# Side-chain swaps in a nanobody against an Alphaproteobacteria acyltransferase

Target, an acyltransferase from Alphaproteobacteria (possibly one domain of it): MLRSEFLPVRARMRIMRWIGYDIHPSACIWSGAILRSKKLHLGPHAFINIGFFFDGHDHLEIAENVRIGQFVRVLTATHEIGPPDQRCLVGVRSGPVSISKGCWICSSVTILPNINVAEGCVIAAGAVVTRTTTPNGLYAGVPARLVRLLNGHATTTNISQPC

Starting nanobody (VHH), numbered sequentially along the chain: QVQLQESGGGLVQPGGSLRLSCAASGSFSRIRVMGWYRQVPGKERELVATINSKRKPFFADSARGRFTISRGNAKNTVYLQMNNLKPEDTAVYYCWSFGDGGSHGHTWGQGTQVTVSS

Predicted starting complex, target first:
Amino acid sequence: MLRSEFLPVRARMRIMRWIGYDIHPSACIWSGAILRSKKLHLGPHAFINIGFFFDGHDHLEIAENVRIGQFVRVLTATHEIGPPDQRCLVGVRSGPVSISKGCWICSSVTILPNINVAEGCVIAAGAVVTRTTTPNGLYAGVPARLVRLLNGHATTTNISQPC
Amino acid sequence: QVQLQESGGGLVQPGGSLRLSCAASGSFSRIRVMGWYRQVPGKERELVATINSKRKPFFADSARGRFTISRGNAKNTVYLQMNNLKPEDTAVYYCWSFGDGGSHGHTWGQGTQVTVSS
Repeated sequence: MLRSEFLPVRARMRIMRWIGYDIHPSACIWSGAILRSKKLHLGPHAFINIGFFFDGHDHLEIAENVRIGQFVRVLTATHEIGPPDQRCLVGVRSGPVSISKGCWICSSVTILPNINVAEGCVIAAGAVVTRTTTPNGLYAGVPARLVRLLNGHATTTNISQPC
Repeated sequence: QVQLQESGGGLVQPGGSLRLSCAASGSFSRIRVMGWYRQVPGKERELVATINSKRKPFFADSARGRFTISRGNAKNTVYLQMNNLKPEDTAVYYCWSFGDGGSHGHTWGQGTQVTVSS
């Protein structure tokens, strides 16, 4: 039910908060999200488009005014690389992820464990974020690299996405 | 700009106890989650325990049952009580914090060494 495309989004969001998700009342998650734990914080006016995936092994913060495009994946766990006869060792390693305020995470981006996407960044569609970014950067590619710096000038208008 | 300062590390014999402390300072509105990670040389940092602003703890499997975590009255201090310590608990322990919506991302302390050996 919580993943239904036909359930009114506002009702789904209220149910999620009622069962214990730490989601600000002004934030919105569209349909198809897979959240593998409640170790997630979603800040004011944050918006997550369809098909979001959070693997749930460690903490994820999505701060104020973050916009997340379709089919974005956040990974907070990995494995040690083993010898040739078993590259994926059994033990799980985890690391928290944060997406700082004002970021725009475009569609199909993957964010790896132990990453802080610094405030005011734009992460271009399809990028794989493998390192913590610096503020106000446009990042693109696999692995994501800084393409250019963006205007760091504050915007005084905060526009909510309708749920 | 959250700054974290750890204390309480040291050398202890197997079966002993240590209490780690971490205090947050600097310019911030509210810290939602505080906790501890540890790192053995040559390995990645791993989660040990966290505690949120409602004092609800989470423990990694390696810590459950032996460690406890608490927050101070103002919620800007976190304590890790480590009991029945084992040689595999030897690591650098890092304080970690996670802010509110208008706050920064996560912040790491400088680390404190815990050594468990006979």

All structures and binding effects here were computed, not measured, and may be mistaken.

## Mutant 1: F58M, G105T, H106Y

The starting design served as the template, and swapping in F58M in CDR2 with G105T and H106Y in CDR3 was predicted to impair binding severely. In the template, F58 rested against target K39, G105 grazed target S98, S100 and N116, and H106 lay on target P96 and N116. The mutant could not be placed reliably on the target, so its contacts could not show which swap was responsible.

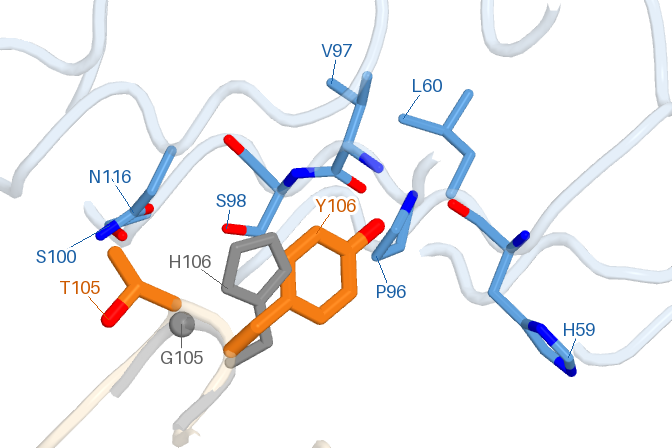
H106Y and G105T laid onto the earlier pose near target P96, S98, S100 and N116, with old side chains gray, new ones orange and target residues blue. The close-ups each come from a single predicted structure, whose polar contacts are dashed; only those that persist from model to model count as bonds in the text.

## Mutant 2: R32H

With R32H in CDR1, predicted binding was stronger. The arginine had formed a salt bridge with target D22, while hydrogen bonding to and packing against target H41. Histidine gave up the salt bridge but kept both interactions with H41.

The pose also shifted. Binder V33 reached target E61 and binder F58 spread onto target K38 and H59, while binder F98 left target H59 and L60. The shorter side chain may have let the nanobody settle into a fit worth more than an exposed salt bridge. R32H was carried forward in the new template.

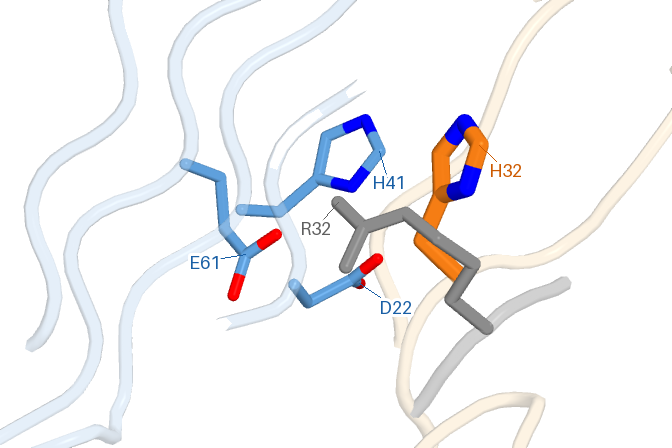
R32H with target D22, H41 and E61.

## Mutant 3: H32Y, D100H, H106F

The combination of H32Y in CDR1 with D100H and H106F in CDR3 came out behind in the prediction. Y32 still lay against target H41 but lacked the histidine's hydrogen bond. Binder position 100 had no lasting contact with either side chain. F106 kept target P96 and traded S98 for N114.

Elsewhere, binder K54 gained a salt bridge with target D22, binder V33 moved from target E61 to H59, and framework W108 lost target P96. The missing hydrogen bond and tryptophan contact may have outweighed the gains, but no single swap could be blamed. The template was kept.

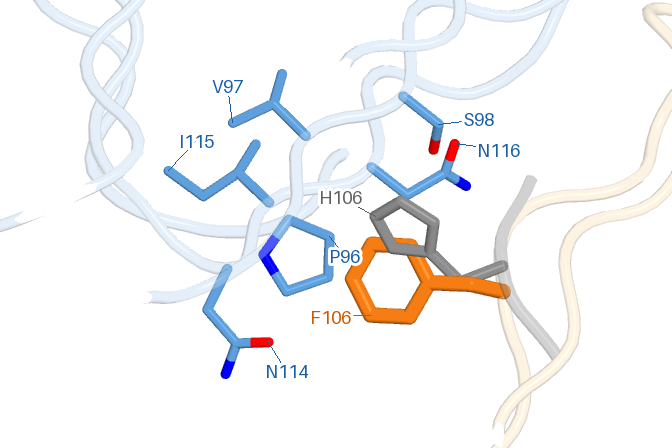
H106F with target P96, S98, N114 and N116.

## Mutant 4: F58D

F58D alone was predicted to bind much worse than the template. The CDR2 phenylalanine had covered target K38, K39 and H59. Aspartate replaced all of that with a salt bridge to K39, and binder V33 lost target E61.

An acid might seem a natural partner for two lysines, but lysine also has a long hydrocarbon stem on which a ring can lie. Burying that surface probably contributed more than a charge pair competing with water. F58 stayed.

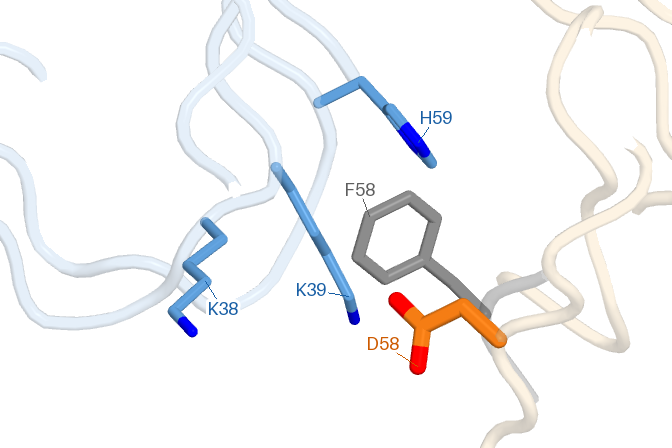
F58D with target K38, K39 and H59.

## Mutant 5: K54V

Predicted binding weakened with K54V in CDR2. The lysine had only brushed target Y21 and D22, and valine made no persistent contact. Even loosely placed, a long, positive side chain may have benefited from the negative charge of D22, which a short, neutral valine could not do. The swap was dropped.

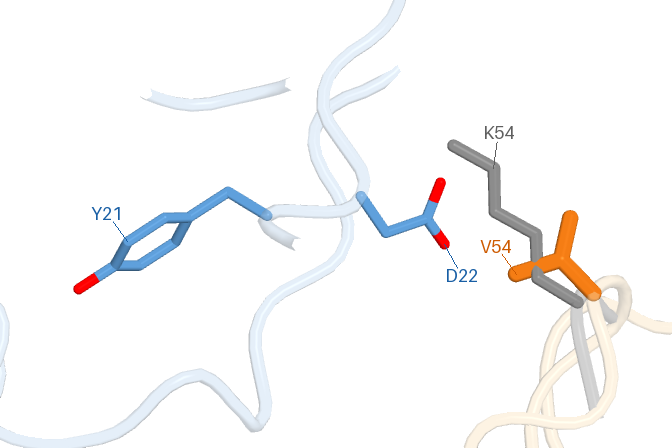
K54V with target Y21 and D22.

## Mutant 6: K54R, F58P, H106P

Together, K54R and F58P in CDR2 and H106P in CDR3 were predicted to impair binding. R54 turned the lysine's glancing contact into a salt bridge with target D22. P58, however, lost the ring's contacts with target K38, K39 and H59, and proline at binder position 106 met target N116 instead of P96 and S98.

Neighbouring residues made new contacts: binder K56 touched target G20 and hydrogen bonded to the backbone of target Y21, and binder F59 leaned on target K39. These may have partly offset the loss of two rings, although the effect of each swap could not be separated. The template was unchanged.

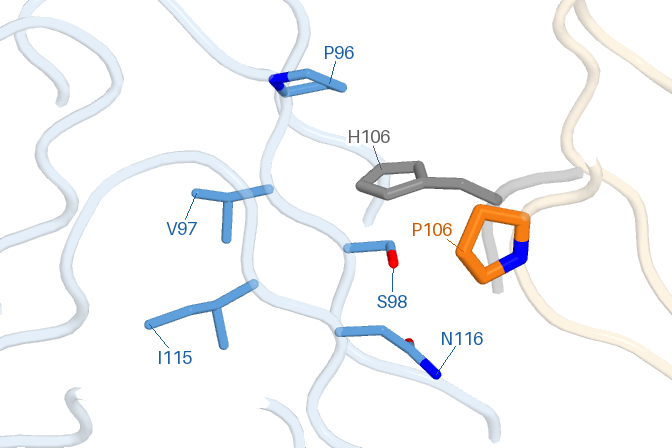
H106P with target P96, S98 and N116.

## Mutant 7: H32R, F98L, S103G

Returning to arginine with H32R in CDR1, alongside F98L and S103G in CDR3, left the mutant far behind in the prediction. R32 recovered its salt bridge with target D22 and kept the interactions with H41. L98 held target E61 but lost S98. G103 only skimmed target S100, K101 and E119, where serine had skimmed E119.

Binder F58 lost target K38 and H59, and binder V33 returned from target E61 to H59, undoing the gains of mutant 2. This fitted the idea that arginine at 32 favored a poorer seating, though the CDR3 swaps may have added to the cost. None of the three was kept.

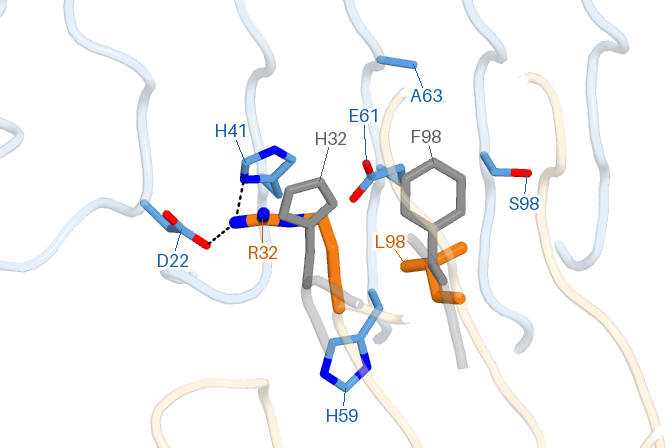
H32R and F98L with target D22, H41, E61 and S98.

## Mutant 8: H32Y, W96L

Pairing H32Y in CDR1 with W96L in CDR3 left predicted binding about the same. Y32 again touched target H41 without a hydrogen bond. W96 had lain across target H59, E61 and P96, whereas the smaller leucine held on to none of them.

Binder V33 moved from target E61 to H59, and binder F98 also reached H59, perhaps making up for the missing ring. The tryptophan thus looked dispensable despite its contacts, at least in this pairing. The template remained as it was.

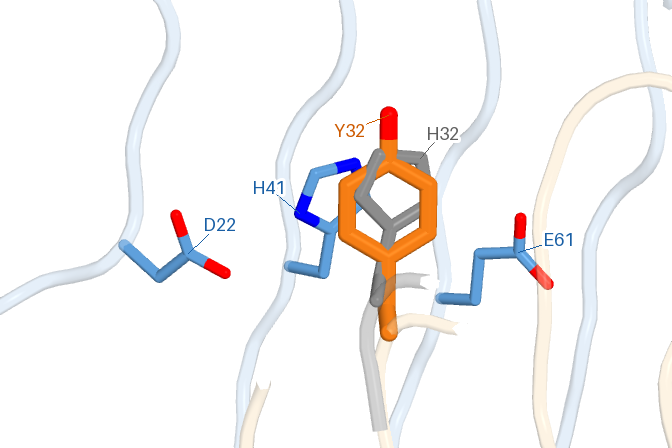
H32Y with target D22, H41 and E61.

## Mutant 9: S53T, S103Y

Predicted binding was much weaker with S53T in CDR2 and S103Y in CDR3. Neither serine nor threonine at 53 stayed in touch with the target. S103 had lightly touched target E119, while Y103 settled against target P135, and the pose shifted. The bulky ring may have drawn the nanobody out of a better position, but the contacts alone did not explain so large a loss. Both serines were retained.

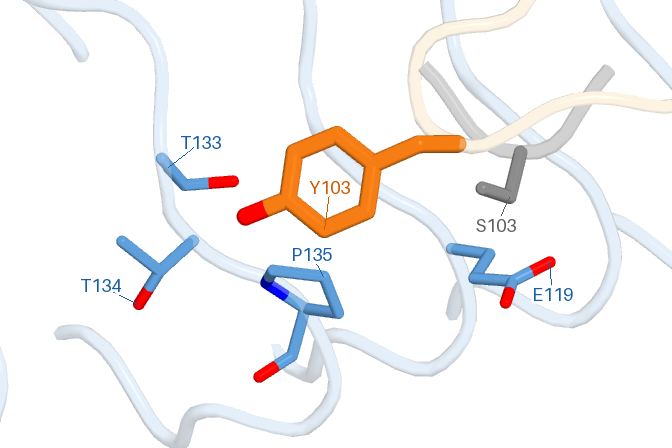
S103Y with target E119 and P135.

## Mutant 10: F98E, S103T

The CDR3 swaps F98E and S103T were predicted to impair binding heavily. In the template, F98 lay against target E61 and S98, and S103 was at the fringe near target E119. No dependable pose emerged for the mutant. A glutamate at 98 would put a negative charge beside E61 and remove a hydrophobic surface, a plausible cause that could not be separated from S103T. The template stood.

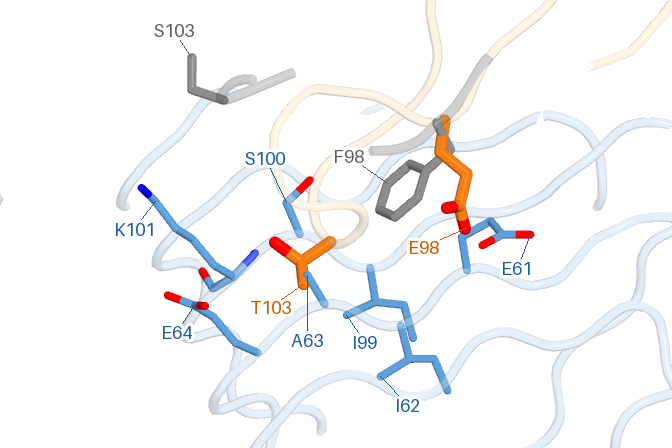
F98E and S103T laid onto the earlier pose near target E61, S100 and K101.

## Mutant 11: H106F

On its own, H106F in CDR3 was predicted to bind worse. Histidine had rested on target P96 and S98. Phenylalanine kept S98 and reached I115 and N116, but left P96. Binder H104 gained a backbone hydrogen bond to target S98, and binder V33 lost target E61. Leaving the proline, a good partner for aromatic rings, may have cost more than the new contacts returned. The template kept H106.

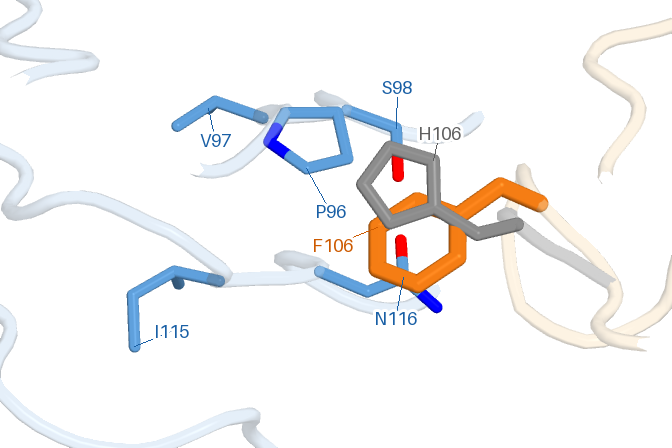
H106F with target P96, S98, I115 and N116.

## Mutant 12: F98M, H104N

With F98M and H104N in CDR3, the mutant came out ahead in the prediction. F98 had touched target E61 and S98, while M98 lay against H59 and E61. H104 had made a backbone hydrogen bond to target N116, and N104 kept it and added another to target S98. Binder V33 moved from target E61 to H59, and binder D100 came close to the like-charged E61.

Flexible methionine may have fitted this surface better than a rigid ring, and the added hydrogen bond may have steadied the loop. Neither swap was tested alone, and both entered the template.

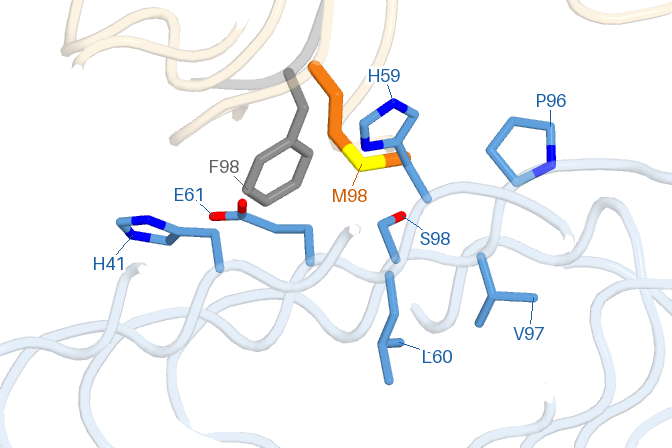
F98M with target H59, E61 and S98.

## Mutant 13: W96L, D100H, H106F

Three CDR3 swaps, W96L, D100H and H106F, were together predicted to improve binding. W96 had covered target H59 and P96, and leucine only grazed P96. H100 made no lasting contact but removed the negative charge near target E61. H106 had by now only a light hold on target P96 and N116, whereas F106 spread over P96, S98, N114, I115 and N116. Binder M98 also gained target L60, V97 and S98.

Each swap had appeared earlier in a mutant that brought no predicted gain. Here, the smaller residue at 96 may have made room for M98 and F106 to lie closer, with F106 contacting P96 as it had not in mutant 11. Relief of charge repulsion could also have helped. All three joined the template as a set.

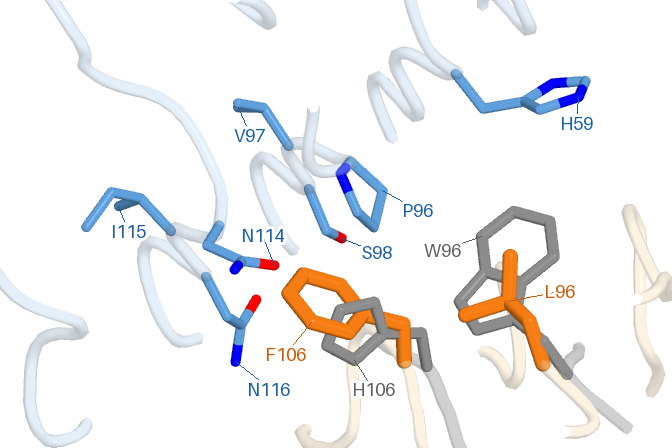
H106F and W96L with target H59, P96, S98, N114, I115 and N116.

## Mutant 14: K54H, F58E, G102I

K54H and F58E in CDR2, with G102I in CDR3, made predicted binding far weaker. In this template, K54 formed a salt bridge with target D22, F58 covered target K38, K39 and H59, and G102 brushed target S100, K101 and E119. None of the replacements kept a stable contact.

The pose shifted, binder T50 lost its hydrogen bond to target H59, and binder M98 lost target V97 and S98. Removing two CDR2 anchors at once probably unseated the nanobody, though a stiffer CDR3 could also have contributed. The swaps were discarded.

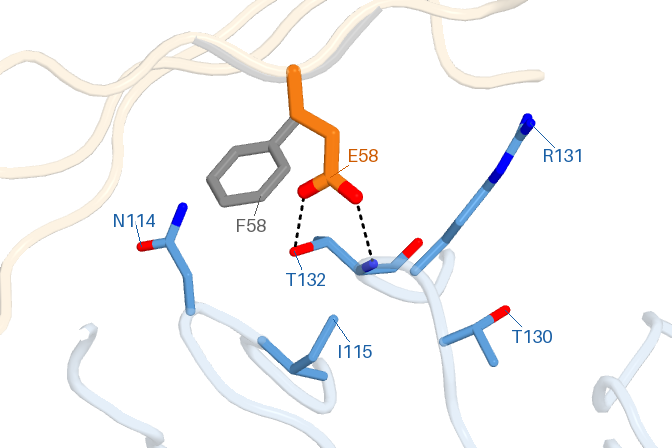
F58E, with the old binder laid onto the new pose, near target N114, I115, T130, R131 and T132.

## Mutant 15: F58L

The single CDR2 swap F58L was predicted to bind far worse. Leucine kept only target K39 out of the ring's K38, K39 and H59. Binder K54 lost its salt bridge with target D22, while binder F106 gained target V97. Hydrophobicity alone seemed insufficient here: the broad, flat ring probably both spanned the patch and helped position CDR2. The template kept F58.

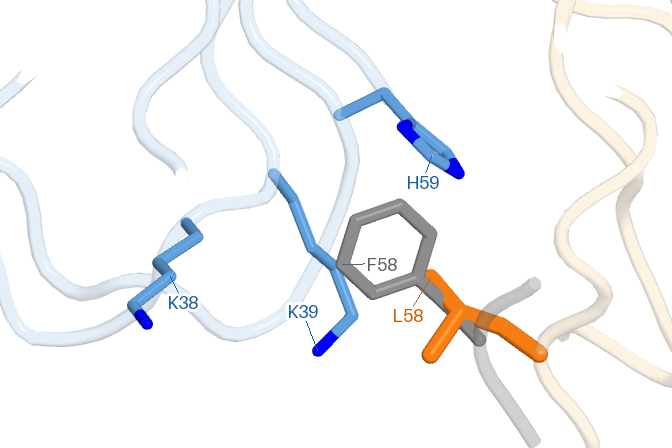
F58L with target K38, K39 and H59.

## The resulting design

Mutant 13 was the best overall, carrying R32H, W96L, F98M, D100H, H104N and H106F. It was predicted to bind far better than the starting design, with a confidently modelled interface.

Final sequence: QVQLQESGGGLVQPGGSLRLSCAASGSFSRIHVMGWYRQVPGKERELVATINSKRKPFFADSARGRFTISRGNAKNTVYLQMNNLKPEDTAVYYCLSMGHGGSNGFTWGQGTQVTVSS

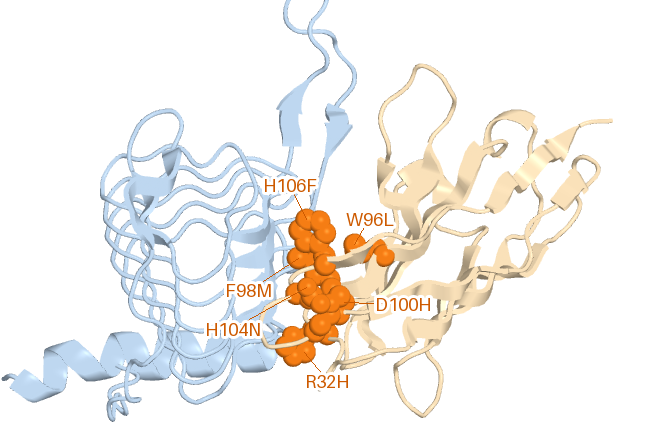
The whole final complex, with the target pale blue, the binder pale orange and side chains that differ from the start as orange spheres.

## What the predictions favored

In CDR2, the predictions favored an aromatic ring at binder position 58, lying across target K38, K39 and H59. Every mutant that replaced F58 fell behind, and aspartate and leucine each did so sharply on their own. A long, positive side chain at 54 suited target D22. In CDR1, compact histidine at 32 was preferred to arginine, and it ended up against target H41 and E61, hydrogen bonded to E61.

In CDR3, the favored arrangement was a flexible, hydrophobic methionine at 98 along target H59 to E61 and P96 to S98, with phenylalanine at 106 over target P96, S98 and N114 to N116. That phenylalanine came out ahead only in the company of L96, M98, H100 and N104.

Supporting contacts came from positions that were never varied: binder V33 and T50 on target H59, Y37 on target D58, E44 on target R93 and W108 on target P96.

The predictions argued against trading broad packing for an exposed salt bridge. More tentatively, since these swaps came in groups, they also argued against acids at binder 98 or 100 near target E61, and against bulky side chains at 102 or 103.